An arginine on a helix near the start of the chain is the most distinctive residue of this site, reached by both the loops and the framework of the starting nanobody. It belongs to the target, a bacterial methylphosphotriester-DNA--protein-cysteine S-methyltransferase.

Target sequence: MIQNERIIDEYYKMLVEKNSKYEGIFFVGVKTTGIFCRPTCPAKKPKKENCEFFQTAKEATLASYRPCKRCQPVNYSPLS

Starting nanobody: EVQLVESGGGLVQPGGSLRLSCTTSTSLSNLLLMGWYRQAPGKQRELVASIFISGTTHYADSMKGRFTISRDNARNTVFLEMNNLTTEDTAVYYCNAIEHSRYRPLQEYWGQGTQVTVSS

The two are predicted to dock like this:
């Protein structure tokens, strides 16, 4: 989980702008739903305070987030 | 590994200007965030300015309006233009970079530093 505030602020800006340049660089976990998404997910943009940012889908999964069914943030494979 | 080489430091009179350069061993497109930090004798290292790969910039409040961070992607170089320098700006200035790669942890790198001395 990313904790640097300047990086968090930048990732949130890129999330709002749906900037595809950041695809695969971060994932957003939405605290209120328990779902994690790609930066370009078509679903509603969460409030910043409800976001956690991860460098990998594996990190997001280990933090108990589930992959979003709309954006399918990776070609997901079950963890062994 | 990313290597960062600072240059452009030196002795300057109060009110003067300097331009620092930081040249990287990799394309700037591989660097999420680059920045300039400084450390004066007896003080902790502090952020001066930073620039994201997107072009978004941040400046410490004390540098506002006097310093400008910029980059030249073709030369793999980030600059810090410093104007209206005072003796309080005397420090070693360090280039910092955070490398990104898809699906890998962020990696942070530091340069060796370049001395800036503001003295009459």
């Amino acid at each position: 989980m990313i904790q640097n505030e300047r990086i968090i602020d930048e990732y949130y800006k890129m999330l709002v702008e749906k900037n595809s340049k950041y695809e695969g660089i971060f994932f957003v976990g939405v605290k209120t739903t328990g779902i994690f998404c790609r930066p370009t997910c078509p679903a509603k943009k969460p409030k910043k305070e409800n976001c956690e940012f991860f460098q990998t889908a594996k990190e997001a999964t280990l933090a108990s987030y589930r992959p979003c069914k709309r954006c399918q943030p990776v070609n997901y494979s079950p963890l062994s | 590994e990313v290597q960062l080489v600072e240059s452009g430091g030196g002795l300057v009179q109060p009110g003067g200007s300097l331009r620092l350069s930081c040249t990287t061993s990799t394309s700037l497109s591989n660097l999420l965030l680059m920045g300039w930090y400084r450390q004066a004798p007896g003080k902790q290292r502090e952020l001066v300015a930073s620039i994201f790969i997107s072009g978004t910039t941040h400046y410490a409040d004390s540098m506002k309006g006097r310093f400008t961070i910029s980059r030249d992607n073709a030369r793999n170089t980030v600059f810090l233009e410093m104007n209206n320098l005072t003796t309080e700006d005397t420090a070693v200035y360090y280039c910092n970079a955070i490398e990104h790669s898809r699906y890998r942890p962020l990696q942070e790198y530091w340069g060796q530093g370049t001395q800036v001395t503001v003295s009459s």

Nothing here is measured: all structures and effects on binding are a model's predictions. Numbering is sequential along each chain and follows no antibody scheme.

The arginine is target R6, contacted by binder Y37, L47, S50 and F52. The binder's CDR1 and CDR2 loops also cover target I7, E10, Y11 and Y22, while CDR3 reaches G24, I25 and Q55. Each variant is made from the best design so far and compared with it.

## Variant 1: S54T

Binder S54, in CDR2, hydrogen-bonds to target E10. Per the model, S54T probably leaves recognition of the target intact. Threonine loses that bond but rests against target Y22, and CDR3 adds contacts with target I25, Q55 and P78. Gains and losses may cancel, and the starting design stays.

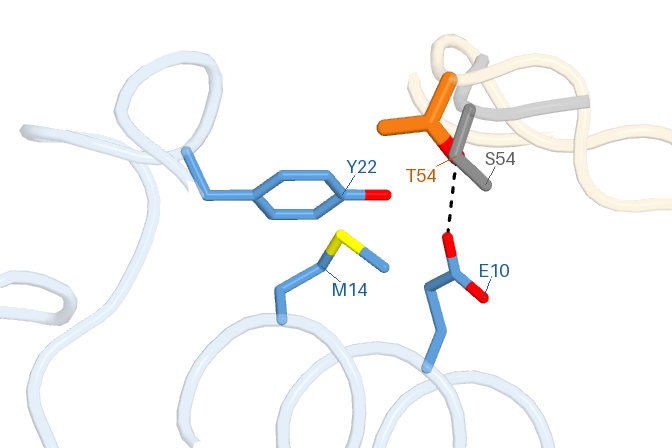
S54T near target E10, M14 and Y22, with the old side chain gray, the new one orange and target residues blue. Each close-up shows one of several predicted models, with close polar atoms joined by dashes; the discussion ignores those that don't recur across predictions.

## Variant 2: F52E

Binder F52, in CDR2, lies against target R6, I7 and E10. One would expect the F52E variant to bind more weakly than the starting design. The model cannot place it reliably. A carboxylate might suit the arginine, but probably sacrifices nonpolar packing and repels target E10.

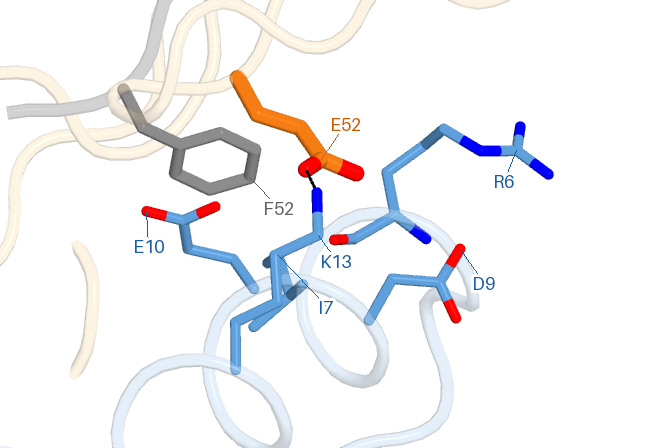
F52E beside target R6, I7 and E10.

## Variant 3: L32Y+F52S+R104N

Binder L32, in CDR1, contacts target I7, Y11 and Y22. Binder F52 covers the arginine's helix, and R104 in CDR3 grazes target Q55 and T56. Per the model, L32Y+F52S+R104N probably lowers affinity. No dependable complex emerges. Losing the phenyl ring is a plausible cause, though the mutations cannot be separated.

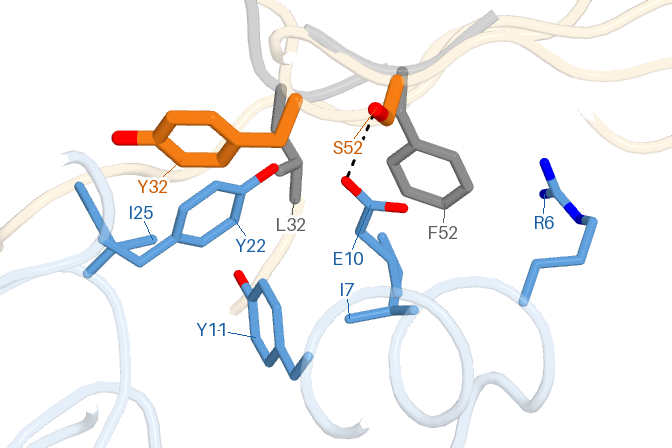
L32Y+F52S with target R6, I7, Y11 and Y22.

## Variant 4: F52H

Histidine replaces the binder's phenyl ring over target R6, I7 and E10. Per the model, F52H probably impairs recognition. Its placement is uncertain, but the result suggests that a smaller, more polar ring cannot supply the same hydrophobic cover.

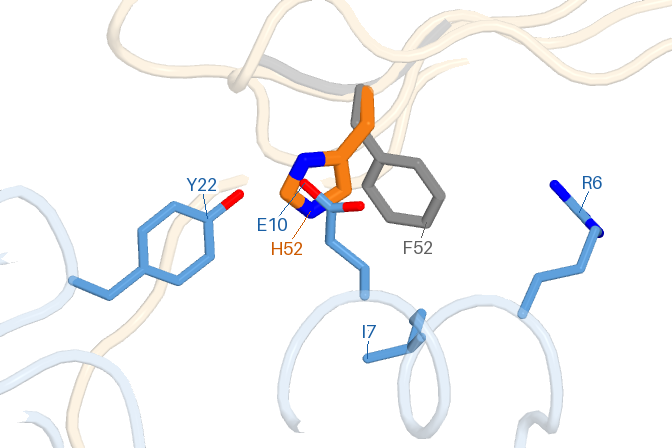
F52H, overlaid on the earlier pose, near target R6, I7 and E10.

## Variant 5: S50G+S54D

In CDR2, S50 hydrogen-bonds to target R6, and S54 to target E10. One would expect S50G+S54D to weaken binding. The binding mode is unresolved. Both hydroxyls are gone, and aspartate may be repelled by target E10.

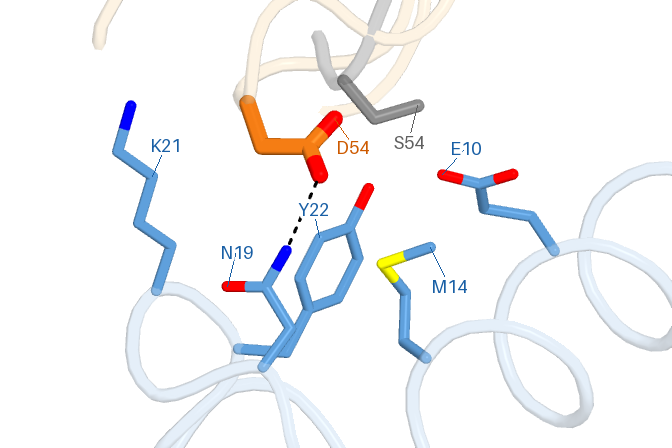
S54D near target E10, M14 and Y22.

## Variant 6: I53V+R102I+P105A

Binder I53, in CDR2, leans on target Y22. In CDR3, R102 contacts target G24 and bonds to the backbone of target E23, while P105 skims target Q55. Per the model, I53V+R102I+P105A probably does not alter affinity. Valine still meets target Y22, isoleucine contacts target G24 and P78, and the backbone of binder R104 bonds to target Q55. These may offset the lost bond; the mutations are not kept.

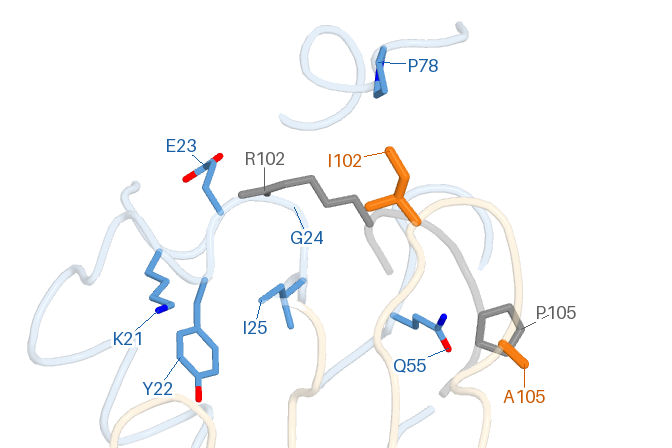
R102I+P105A with target E23, G24, Q55 and P78.

## Variant 7: P105A

Binder P105, at the edge of target Q55, now changes alone. Per the model, P105A probably preserves recognition. Alanine makes equally faint contact, suggesting that the proline ring contributes little. The starting design remains the best so far.

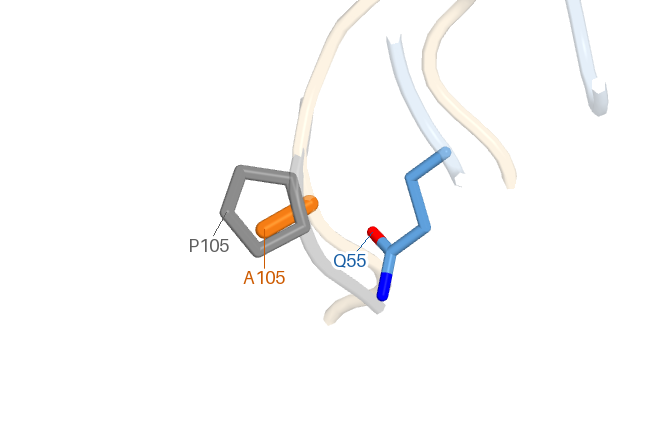
P105A beside target Q55.

## Variant 8: R102Y

Binder R102 reaches the target loop at E23 and G24. One would expect the R102Y variant to bind more tightly, and it is carried forward. Tyrosine settles against target P78, and the backbones of binder S101 and R104 hydrogen-bond to target Q55. Aromatic rings pair well with proline, which may help seat CDR3.

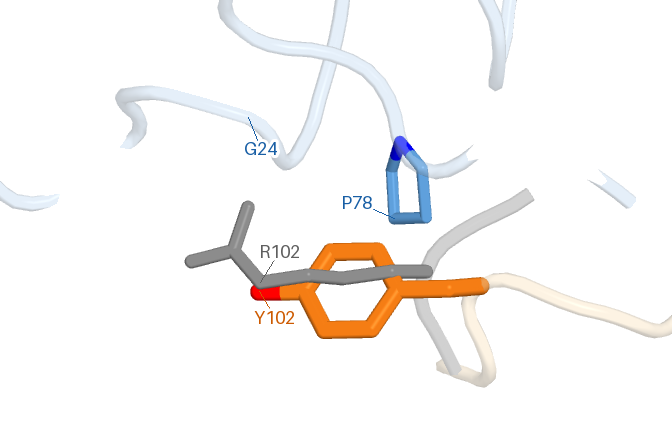
R102Y near target G24 and P78, with the old binder overlaid on the new pose.

## Variant 9: L33E+H100Y

Binder L33, in CDR1, scarcely reaches target R6, and H100 in CDR3 rests on target I25. Per the model, L33E+H100Y probably boosts affinity, and both mutations are kept. Glutamate forms a salt bridge with target R6, which loses its bond to binder S50. Tyrosine retains the contact with target I25. The charge pair is an attractive explanation, but the larger ring may also contribute.

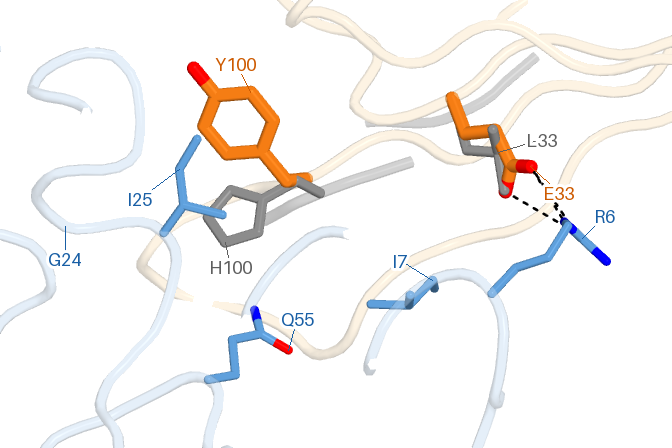
L33E+H100Y with target R6, I7 and I25.

## Variant 10: F52S+S54W+Y102W

Binder F52 covers target R6, I7 and E10; binder S54 bonds to target E10 and now contacts M14 and Y22; binder Y102 meets target P78. Per the model, F52S+S54W+Y102W probably impairs recognition severely. No reliable arrangement is found. Lost packing at position 52 or crowding by either tryptophan could be responsible.

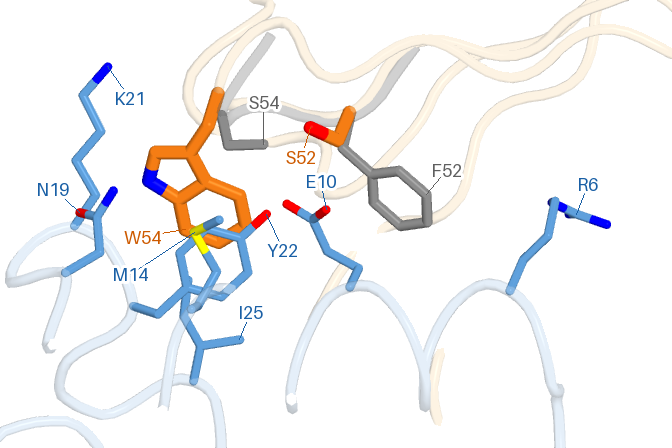
F52S+S54W, overlaid on the earlier pose, near target R6, E10, M14 and Y22.

## Variant 11: S54T+T57I

Binder S54 sits among target E10, M14 and Y22, whereas its CDR2 neighbor T57 has no lasting target contact. One would expect S54T+T57I to bind far more weakly than the best design so far. T54 keeps serine's contacts and I57 makes no steady ones, but binder L32 and I53 lose target Y22. Since S54T alone was neutral earlier, isoleucine may disturb the loop, although the contacts do not explain so large a drop.

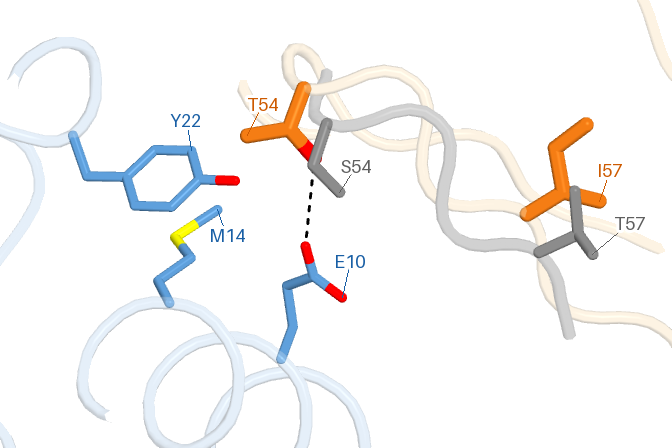
S54T+T57I with target E10, M14 and Y22.

## Variant 12: S54T+E99K+Y103Q

Binder S54 bonds to target E10, while E99 and Y103 in CDR3 have no steady target partner. Per the model, S54T+E99K+Y103Q probably boosts affinity, and all three are carried forward. Binder T54 keeps the bond and packs against target E10, M14 and Y22. Binder Q103 lies on target F27 and hydrogen-bonds to the backbone of target A57, while binder K99 remains unengaged.

Binder Y102 also gains target G24 and a bond to the backbone of target Y76. The broader CDR3 footprint plausibly outweighs the losses: binder L32 and I53 leave target Y22, and binder S101 releases target Q55.

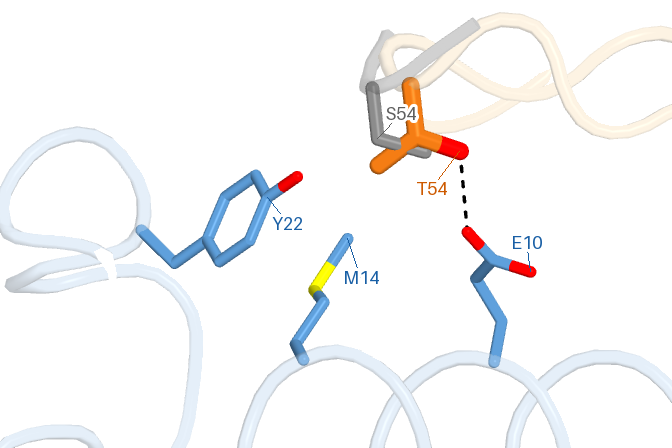
S54T among target E10, M14 and Y22.

## Variant 13: L32F+I53T

Binder L32 nestles against target I7 and Y11, and binder I53 now only brushes target M14. Per the model, L32F+I53T probably damages recognition badly. The complex is uncertain. Phenylalanine may be too bulky here, or threonine may unsettle CDR2.

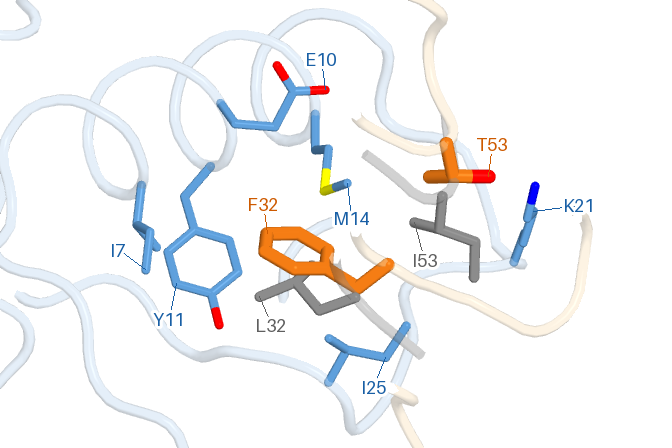
L32F+I53T near target I7, Y11 and M14.

## Variant 14: F52Y+T54D

Binder F52 and T54 both contact target E10, the latter through a hydrogen bond. One would expect F52Y+T54D to bind much more weakly. The model settles on no clear placement. Aspartate beside glutamate is again suspect, and tyrosine's hydroxyl may be hard to accommodate.

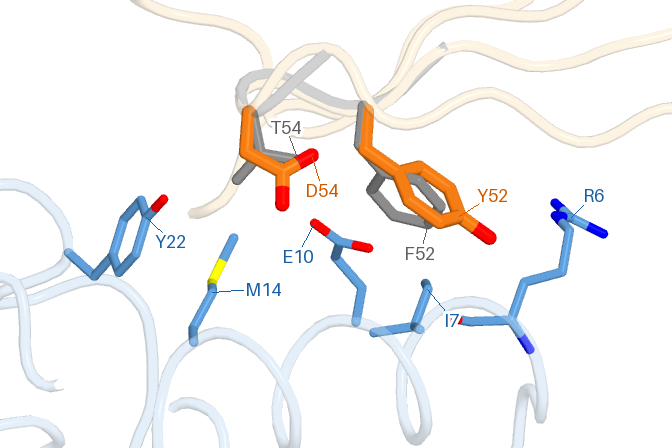
F52Y+T54D, overlaid on the earlier pose, near target R6, I7 and E10.

## Variant 15: Q103H+R104Y

Binder Q103 engages target F27 and A57, while binder R104 grazes target Q55 and T56. Per the model, Q103H+R104Y probably lowers affinity sharply. Histidine loses both contacts and merely brushes target T56, and the new tyrosine stays peripheral. Binder Y102 trades target G24 for F27. Losing glutamine's bond is a likely contributor, though it is not isolated here.

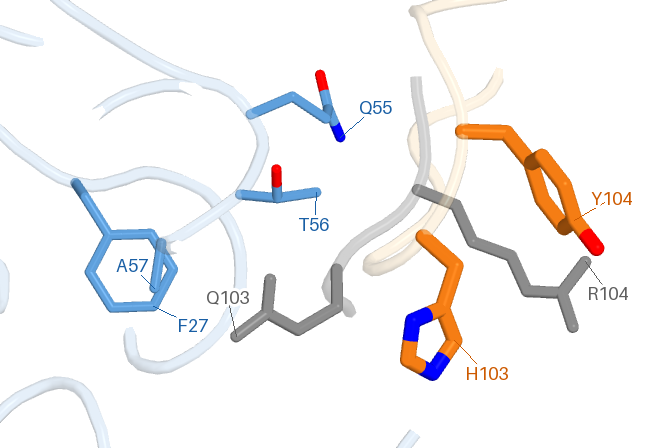
Q103H+R104Y with target F27, Q55, T56 and A57.

## Variant 16: Q103Y

This mutation restores the original tyrosine where binder Q103 meets target F27 and A57. Per the model, Q103Y probably impairs recognition greatly. Tyrosine finds no steady contact, and binder Y102 loses its bond to target Y76. This single change isolates glutamine's importance: its slender amide probably reaches a backbone group that the ring cannot.

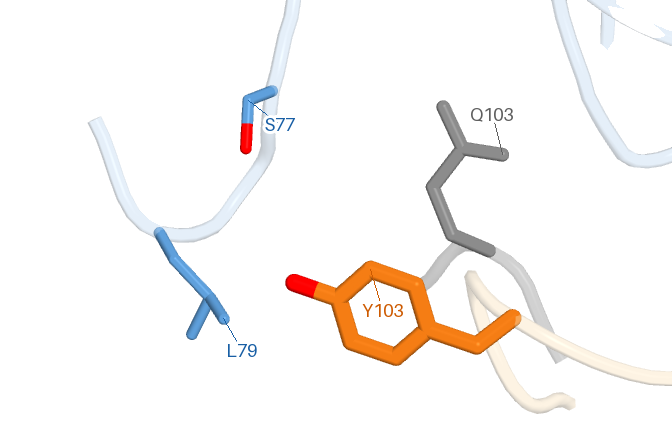
Q103Y near target S77 and L79, with the old binder overlaid on the new pose.

## Variant 17: E33D+Y100R

Binder E33 pairs with target R6, and binder Y100 covers target I25. One would expect E33D+Y100R to bind far more weakly. No trustworthy pose results. Aspartate may be too short for the salt bridge, and arginine may suit the nonpolar contact poorly.

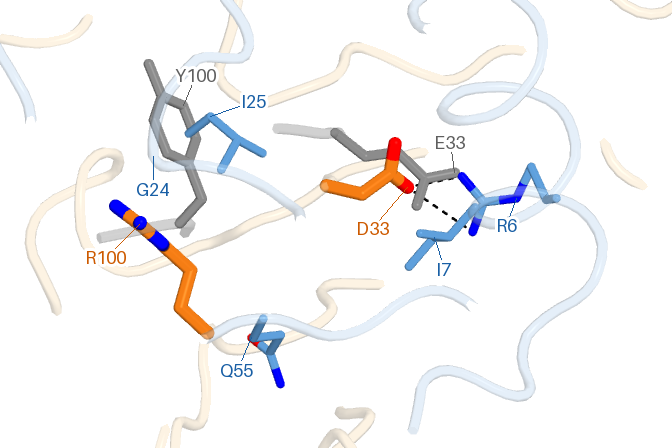
E33D+Y100R with target R6, I7 and I25.

## Variant 18: E33D+L106Y

Binder E33 bridges to target R6, while L106 in CDR3 rests on target Q55. Per the model, E33D+L106Y probably lowers affinity greatly. The contacts cannot be assigned with confidence. The shorter acid is a suspect shared with the previous variant, but it is never tested alone, and tyrosine could crowd the interface.

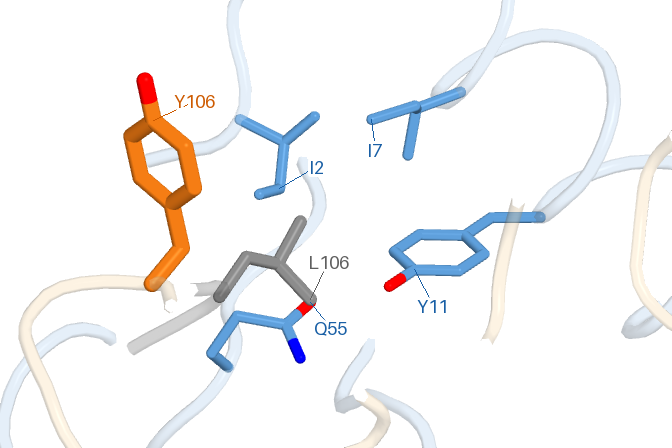
L106Y, overlaid on the earlier pose, near target I2, I7, Y11 and Q55.

## Variant 19: L32F+F52G

Binder L32 and F52 both pack against target I7 and its helical neighbors. Per the model, L32F+F52G probably impairs recognition severely. The nanobody has no well-defined position. Glycine likely leaves a gap that extra bulk at position 32 cannot fill.

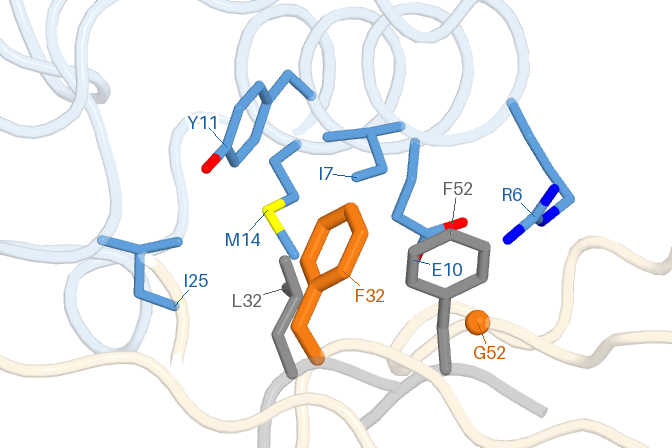
L32F+F52G near target R6, I7, E10 and Y11.

## What the target wants

Variant 12 is the best design overall, with a confidently modelled interface and far better predicted binding than the start. It carries L33E+S54T+E99K+H100Y+R102Y+Y103Q.

Final sequence: EVQLVESGGGLVQPGGSLRLSCTTSTSLSNLLEMGWYRQAPGKQRELVASIFITGTTHYADSMKGRFTISRDNARNTVFLEMNNLTTEDTAVYYCNAIKYSYQRPLQEYWGQGTQVTVSS

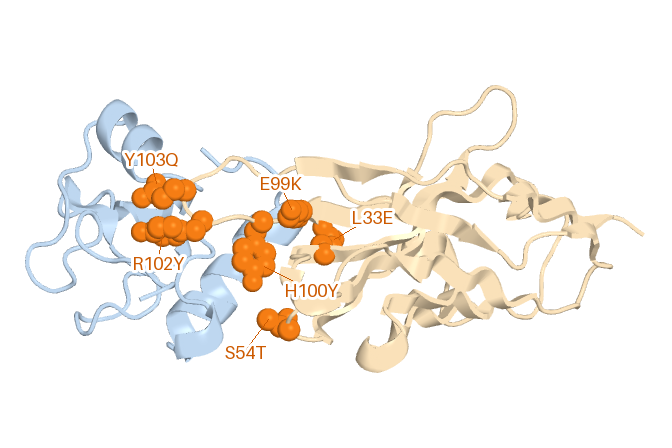
The final complex, with the target pale blue, the binder pale orange and the changed side chains as orange spheres.

Along the target helix, the predictions favor hydrophobic cover from binder L32 and F52, flanked by polar partners. Target R6 takes a glutamate at binder position 33, supported by binder Y37, L47 and H58. Target E10 takes small hydroxyl side chains at binder positions 54 and 56.

In CDR3, they favor tyrosine at 102 against target P78 and glutamine at 103 for target F27 and the A57 backbone. Binder Y100 and L106 supply packing against target I25 and Q55.

The clearest changes to avoid are replacing binder F52 or Q103. On the weaker evidence of combined mutations, the predictions also disfavor aspartate at binder positions 33 or 54, aromatic rings at 32 and isoleucine at 57.